Interviewer: What surface does this nanobody cover on its target, ribonuclease P protein component 4 from Thermoplasmatales?

The target sequence is: MNIALKRINYLINISRVSDNPERCIDLMEKISKRMDITLNHDIKLQYCKVCKMPYRNPVIRLKNGFVLIHCDHCGNTRRIKIRDHSVSSSK

The starting nanobody is: QVQLQESGGGLVQAGGSLRLSCVASGRTFYSYFNVWFRQAPGKERKFVAAIYGFVTSYAESVKGRFTISRDNAKNTVHLQMNSLKPEDTAVYYCHSIGVYDGYSYWGKGTQVTVSS

Backbone model:
Amino acid sequence: MNIALKRINYLINISRVSDNPERCIDLMEKISKRMDITLNHDIKLQYCKVCKMPYRNPVIRLKNGFVLIHCDHCGNTRRIKIRDHSVSSSK
Amino acid sequence: QVQLQESGGGLVQAGGSLRLSCVASGRTFYSYFNVWFRQAPGKERKFVAAIYGFVTSYAESVKGRFTISRDNAKNTVHLQMNSLKPEDTAVYYCHSIGVYDGYSYWGKGTQVTVSS
């Protein structure tokens, strides 16, 4: 188990500099499935789920209460809902 | 509970540089999107730059002049601003958005004034 987690973390990290980043992501996902390890949000947000390429120069925007991540390879836009936790929580 | 404190603003001549800092207390930045916004008087708040892990994004108007970075050990996000122009004059706000829960936090802002 600990070895599988180390391999997953290695693969996401090397994918950013590899000549074959899609293979790194594919292997990482295969390890996750084989070992029944759920990839956490931190890992899932480092690559595009549509084209399986790591984000290198994505466009990140905040609009209408969402973080929008536009993939620099395939153009898919991922949305993360924003919840305001500031002083408005007391209102 | 996360509290954000900005520093590094001030008055600078055109062509000069400033380095803004945003320090978080409470929790670490490791699972947060960290964003700089700026707001000129009478204008809407505008996106400047964002960072998450090693992923960065910049507004076109600041590309090549500004650099966002994060020091996880000090729980600090920086904005290095070079080749400043009078149009960069604004209040700069630090914004952090939690990846897991979406909760977001704002700093109180720091004034940057660029004179010609």

Designer: It covers a patch of helices, strands and loops that mixes hydrophobic and charged side chains. Every structure and binding outcome here is a prediction, with no measured affinity behind it. Numbering runs sequentially along each chain and follows no antibody scheme.

Interviewer: The first mutant changes the binder from F to M at position 33, V to L at 99 and G to Q at 102. What happens?

Designer: Predicted affinity rises. The starting design has no reliable placement, but this one does. In CDR1, M33 rests against target V67. In CDR3, L99 contacts target D42 and L45 and makes a backbone hydrogen bond to H41, while Q102 lies against target I80 and K81 and pairs backbones with R83. Their contributions can't be separated, and all three enter the baseline, our best design so far.

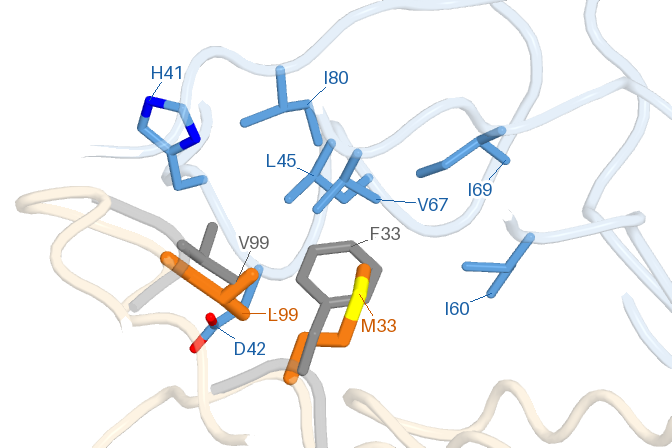
F to M at 33 and V to L at 99 near target H41, L45 and V67, with old side chains gray, new ones orange and target residues blue. These views use one predicted model apiece and draw its polar contacts as dashes; only those that persist from model to model count as bonds in the text.

Interviewer: What about F to Y at position 54, Q to G at 102 and S to E at 104?

Designer: The modelled interaction gets weaker. In the baseline, F54 touches target N13 and R16, and both Q102 and S104 bond to the backbone of target R83. The mutant can't be placed with confidence, so contacts don't reveal the cause.

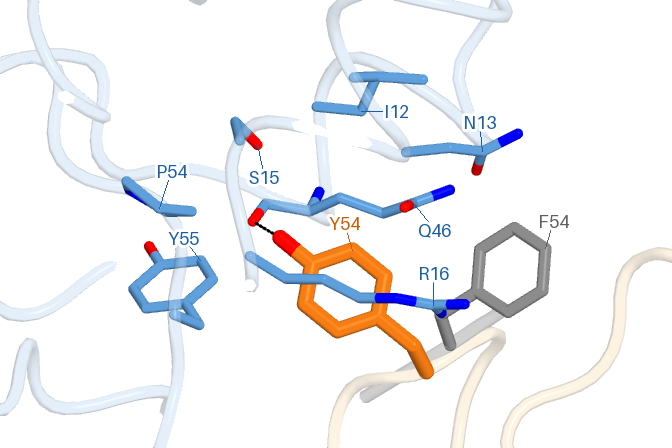
F to Y at 54 beside target N13 and R16.

Interviewer: And Y to D at position 32, F to Y at 54 and S to I at 57?

Designer: Predicted affinity falls sharply, and no dependable pose emerges. Binder Y32 has no consistent contact to lose, but S57 hydrogen-bonds to the backbone of target P58. Isoleucine lacks the hydroxyl for that, which may contribute.

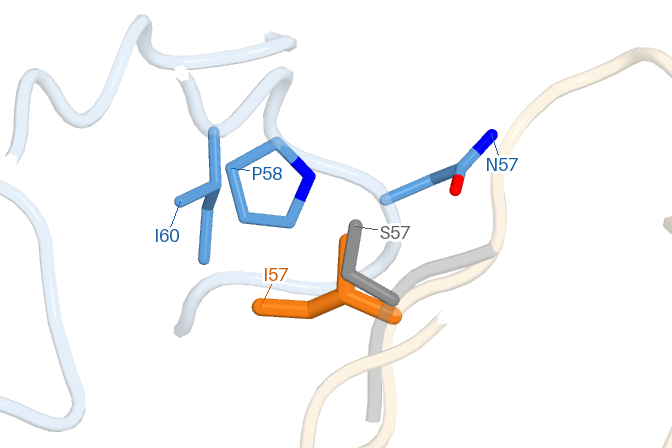
S to I at 57 near target N57, P58 and I60.

Interviewer: How does Y to W at position 52 fare?

Designer: It strengthens the modelled interaction and joins the baseline. This CDR2 residue keeps its hydrogen bond to the backbone of target L45 and its packing with L45 and I60, and now reaches P58 and I69. The larger indole probably fills this hydrophobic patch better while still offering a hydrogen bond donor.

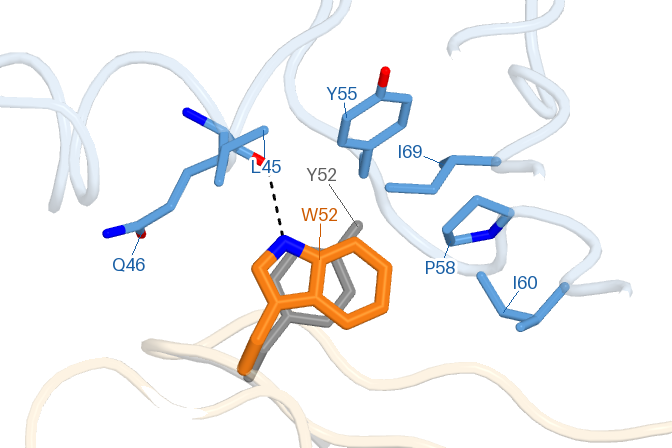
Y to W at 52 among target L45, P58, I60 and I69.

Interviewer: What does Q to G at position 102 do alone?

Designer: Predicted affinity is about level, and the baseline keeps glutamine. Glycine gives up packing with target I80, K81 and R83 and a hydrogen bond to K81, but retains the backbone pairing with R83. The side chain therefore seems to add little.

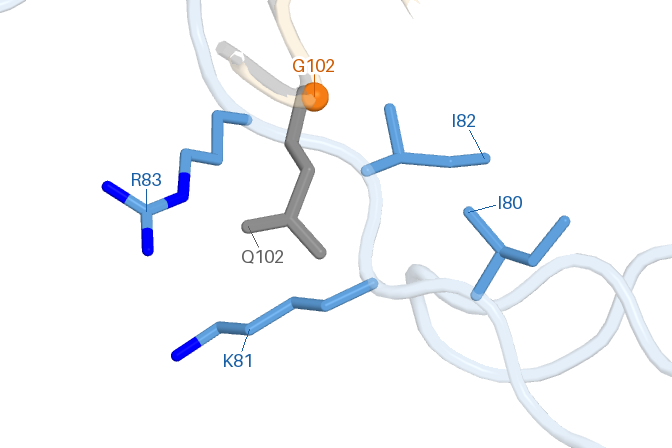
Q to G at 102 beside target I80, K81 and R83.

Interviewer: Take Y to Q at position 30 with S to D at 57.

Designer: That pair lowers predicted affinity. Position 30 loses a glancing contact with target D42. Binder D57 trades the bond to target P58 for one to the I60 backbone and a salt bridge with R61. The pose shifts, and binder W52 loses its bond to target L45. A new salt bridge evidently needn't make up for disturbed neighbours.

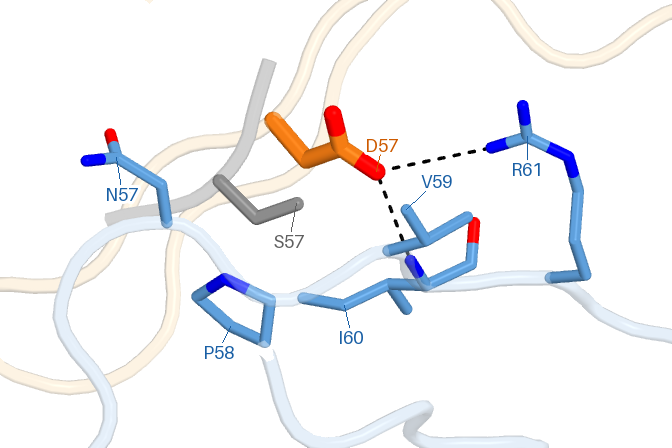
S to D at 57 near target P58, I60 and R61.

Interviewer: What about S to T at position 57 and S to D at 104?

Designer: The modelled interaction gets stronger, so both carry forward. T57 preserves the bond to target P58, adds one to N57 and packs against N57, P58 and I60. Threonine keeps the hydroxyl and adds a methyl, which plausibly suits this partly hydrophobic spot. D104 exchanges a backbone bond with target R83 for contact with I82. Either replacement could be responsible.

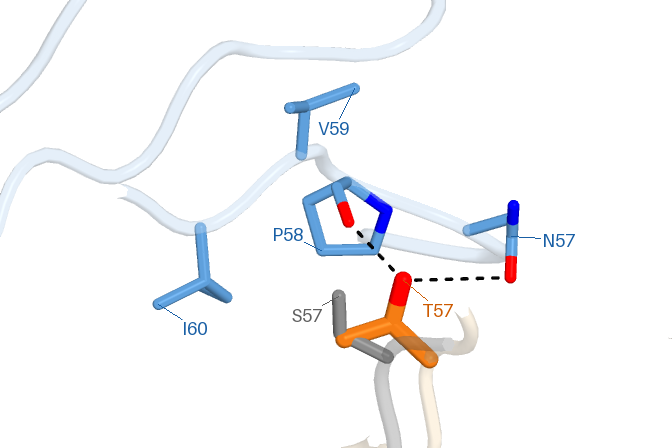
S to T at 57 beside target N57, P58 and I60.

Interviewer: In CDR3, what follows from Y to I at position 100, D to G at 101 and Q to D at 102?

Designer: A large fall in predicted affinity. Position 100 loses its packing with target H41 and D42 and its bond to D42, and 101 loses a faint contact with target R83. D102 forms a salt bridge with that arginine, but the backbone pairing disappears. Binder W52, V55 and I97 also shed contacts, so the damage looks widespread.

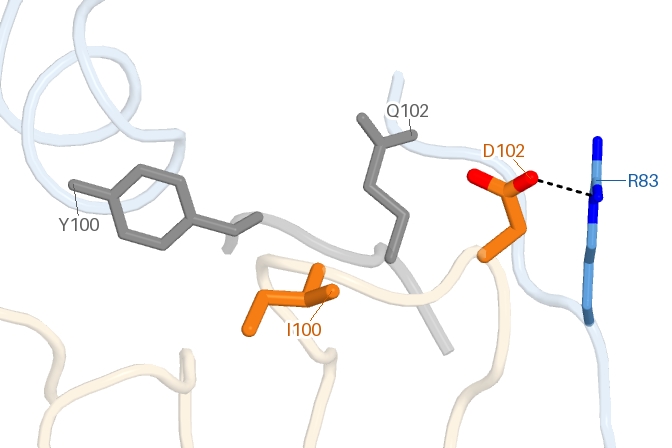
Q to D at 102 and Y to I at 100 with target R83, the old binder overlaid on the new pose.

Interviewer: And Y to D at position 100 with Q to G at 102?

Designer: Here the modelled interaction weakens. D100 only grazes target H41, where tyrosine engages both H41 and D42. G102 keeps the backbone bond to target R83. Since that glycine is neutral on an earlier baseline, suspicion falls on losing the ring, or on placing an acid near target D42.

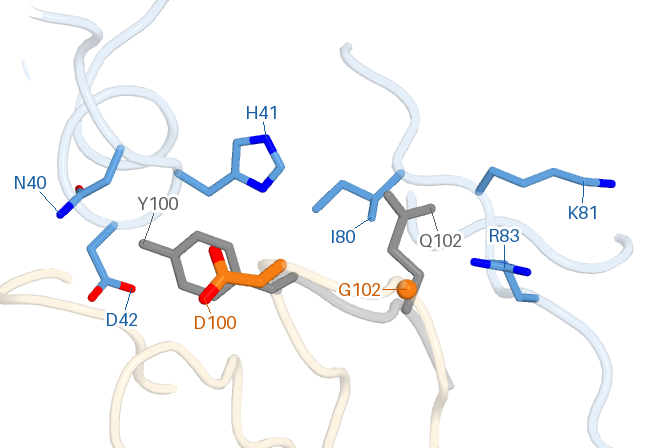
Q to G at 102 and Y to D at 100 near target H41, D42 and R83.

Interviewer: How about Y to N at position 30, A to L at 50 and Y to H at 100?

Designer: Predicted affinity drops. N30 has no steady partner, and H100 keeps target H41 but loses D42. L50 packs against target I60 and L62, where alanine just brushes I60. Its bulk may displace the binder, since the pose shifts and W52 loses its bond to target L45, but this mutant doesn't isolate it.

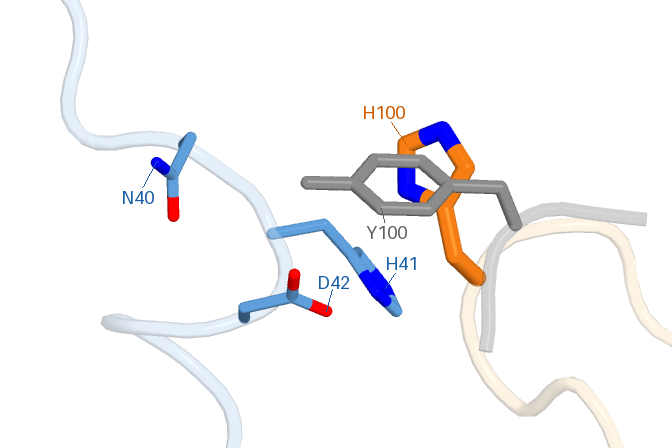
Y to H at 100 beside target N40, H41 and D42.

Interviewer: What does F to Y at position 54 do by itself?

Designer: The modelled interaction is essentially unchanged, and phenylalanine stays. Either ring lies against target N13 and R16, although the mutant lacks a backbone bond to R16. The earlier losses involving this replacement probably stem from its companions.

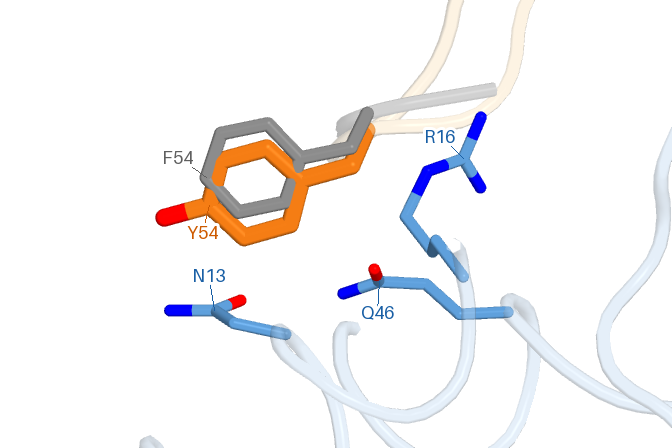
F to Y at 54 near target N13, R16 and Q46.

Interviewer: Consider G to Q at position 53, Y to F at 103 and Y to L at 105.

Designer: Predicted affinity falls steeply, leaving no trustworthy pose. In the baseline, G53 skims target Q46, Y103 lies along target R83, D84 and H85, and Y105 has no stable contact. Without a pose, I can't assign the loss.

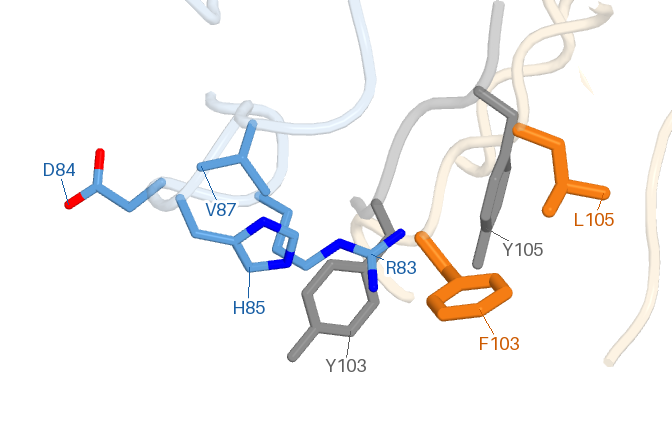
Y to F at 103 and Y to L at 105 near target R83, D84 and H85.

Interviewer: What about L to G at position 99 with Y to F at 103?

Designer: That gives a weaker modelled interaction. Glycine loses leucine's packing against target L45, F103 no longer holds target R83 through H85, and the binder shifts. Both the leucine side chain and the tyrosine hydroxyl may help seat CDR3, though neither is tested alone.

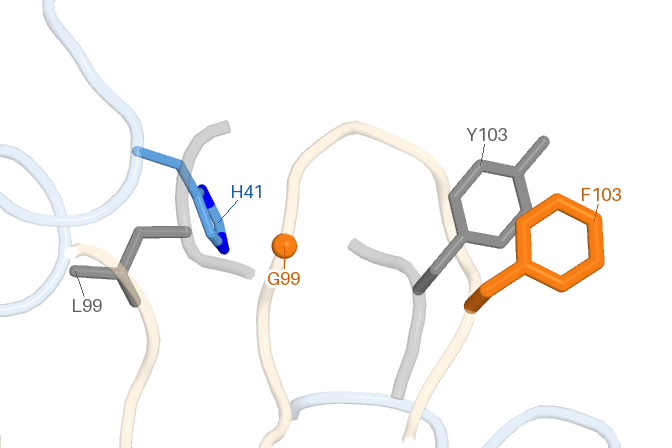
Y to F at 103 and L to G at 99 with target H41, the old binder overlaid on the new pose.

Interviewer: And M to L at position 33, T to S at 57 and Q to G at 102?

Designer: Predicted affinity goes down. Residue 33 switches from target I69 to V67. S57 still bonds to target P58 but loses N57 and I60, while G102 retains its backbone pairing. This fits a role for threonine's methyl, though position 33 could matter too.

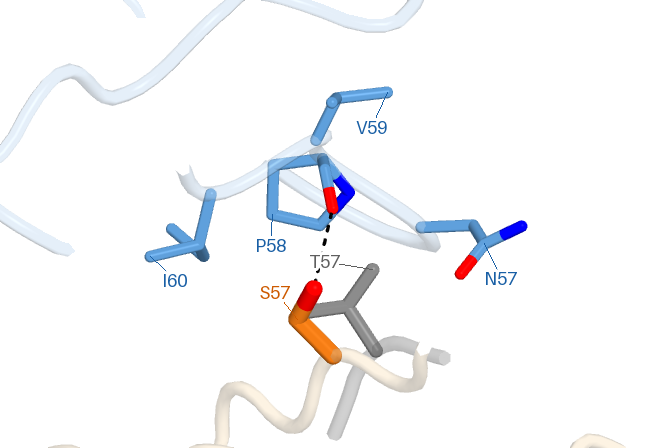
T to S at 57 beside target N57, P58 and I60.

Interviewer: How do G to S at position 53 and T to Q at 57 fare?

Designer: The modelled interaction gets much weaker. S53, like glycine, hardly meets target Q46. Q57 leaves target N57 and P58 for V59 and I60, and binder W52 loses its bond to target L45. That echoes aspartate at 57, suggesting that longer side chains fit poorly there.

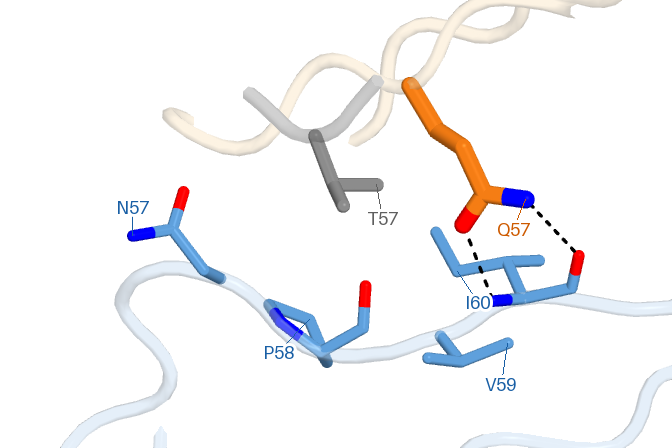
T to Q at 57 near target N57, P58, V59 and I60.

Interviewer: What happens with V to H at position 55?

Designer: Predicted affinity plunges. Binder V55 nestles among target Q46, Y55 and P58, whereas the histidine mutant finds no convincing placement. A bigger, more polar ring probably can't fit that space.

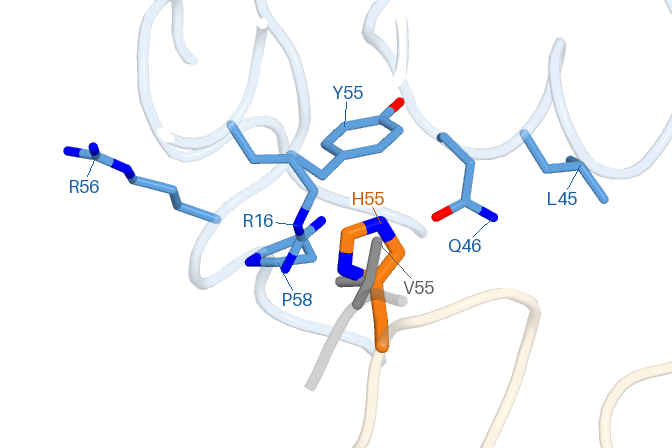
V to H at binder position 55 among target Q46, Y55 and P58.

Interviewer: And G to S at position 53 alone?

Designer: Predicted affinity rises, and serine enters the baseline. Where glycine only skims target Q46, serine packs against it and hydrogen-bonds to the D42 backbone. Binder Y100 also gains a bond to the backbone of target H41. A small hydroxyl seems to suit this helix, which points to Q57 as the problem in the earlier pair.

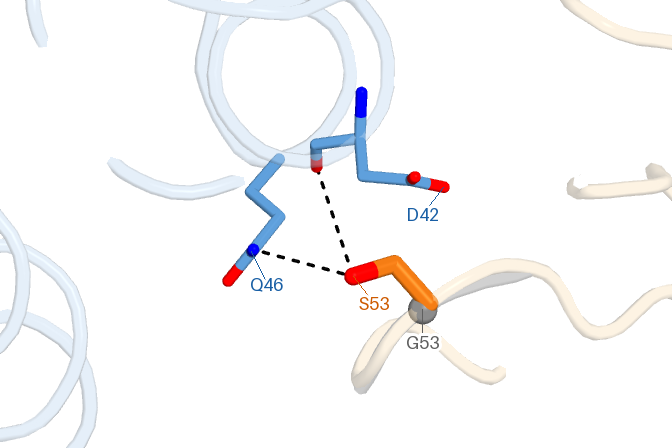
G to S at 53 beside target D42 and Q46.

Interviewer: Which design comes out best overall?

Designer: This one, carrying M33, W52, S53, T57, L99, Q102 and D104. Its modelled interaction is far stronger than the starting design's, though confidence in the interface is moderate.

Its sequence is: QVQLQESGGGLVQAGGSLRLSCVASGRTFYSYMNVWFRQAPGKERKFVAAIWSFVTTYAESVKGRFTISRDNAKNTVHLQMNSLKPEDTAVYYCHSIGLYDQYDYWGKGTQVTVSS

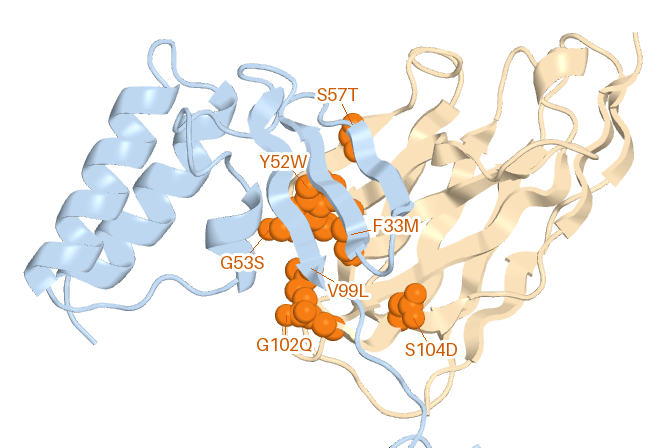
The final complex, with the target pale blue, the binder pale orange and side chains that differ from the start as orange spheres.

Interviewer: So what does this target want from a binder?

Designer: The predictions favor a CDR2 built around tryptophan at 52, covering target L45, P58, I60 and I69 while bonding to the L45 backbone. Around it they favor small residues: serine at 53, valine at 55 and threonine at 57. Single replacements support 52, 53 and 55, while the case for 57 rests on combinations.

In CDR3, again from combinations, they favor leucine at 99 against target L45, tyrosine at 100 against target H41, and tyrosine at 103 along target R83 to H85. Binder position 102 accepts glutamine or glycine, both pairing backbones with target R83, and 54 accepts phenylalanine or tyrosine. The predictions argue against histidine at 55, larger or charged residues at 57, and giving up those CDR3 tyrosines. They also disfavor mutants that gain a salt bridge at the expense of existing hydrogen bonds to the target's backbone.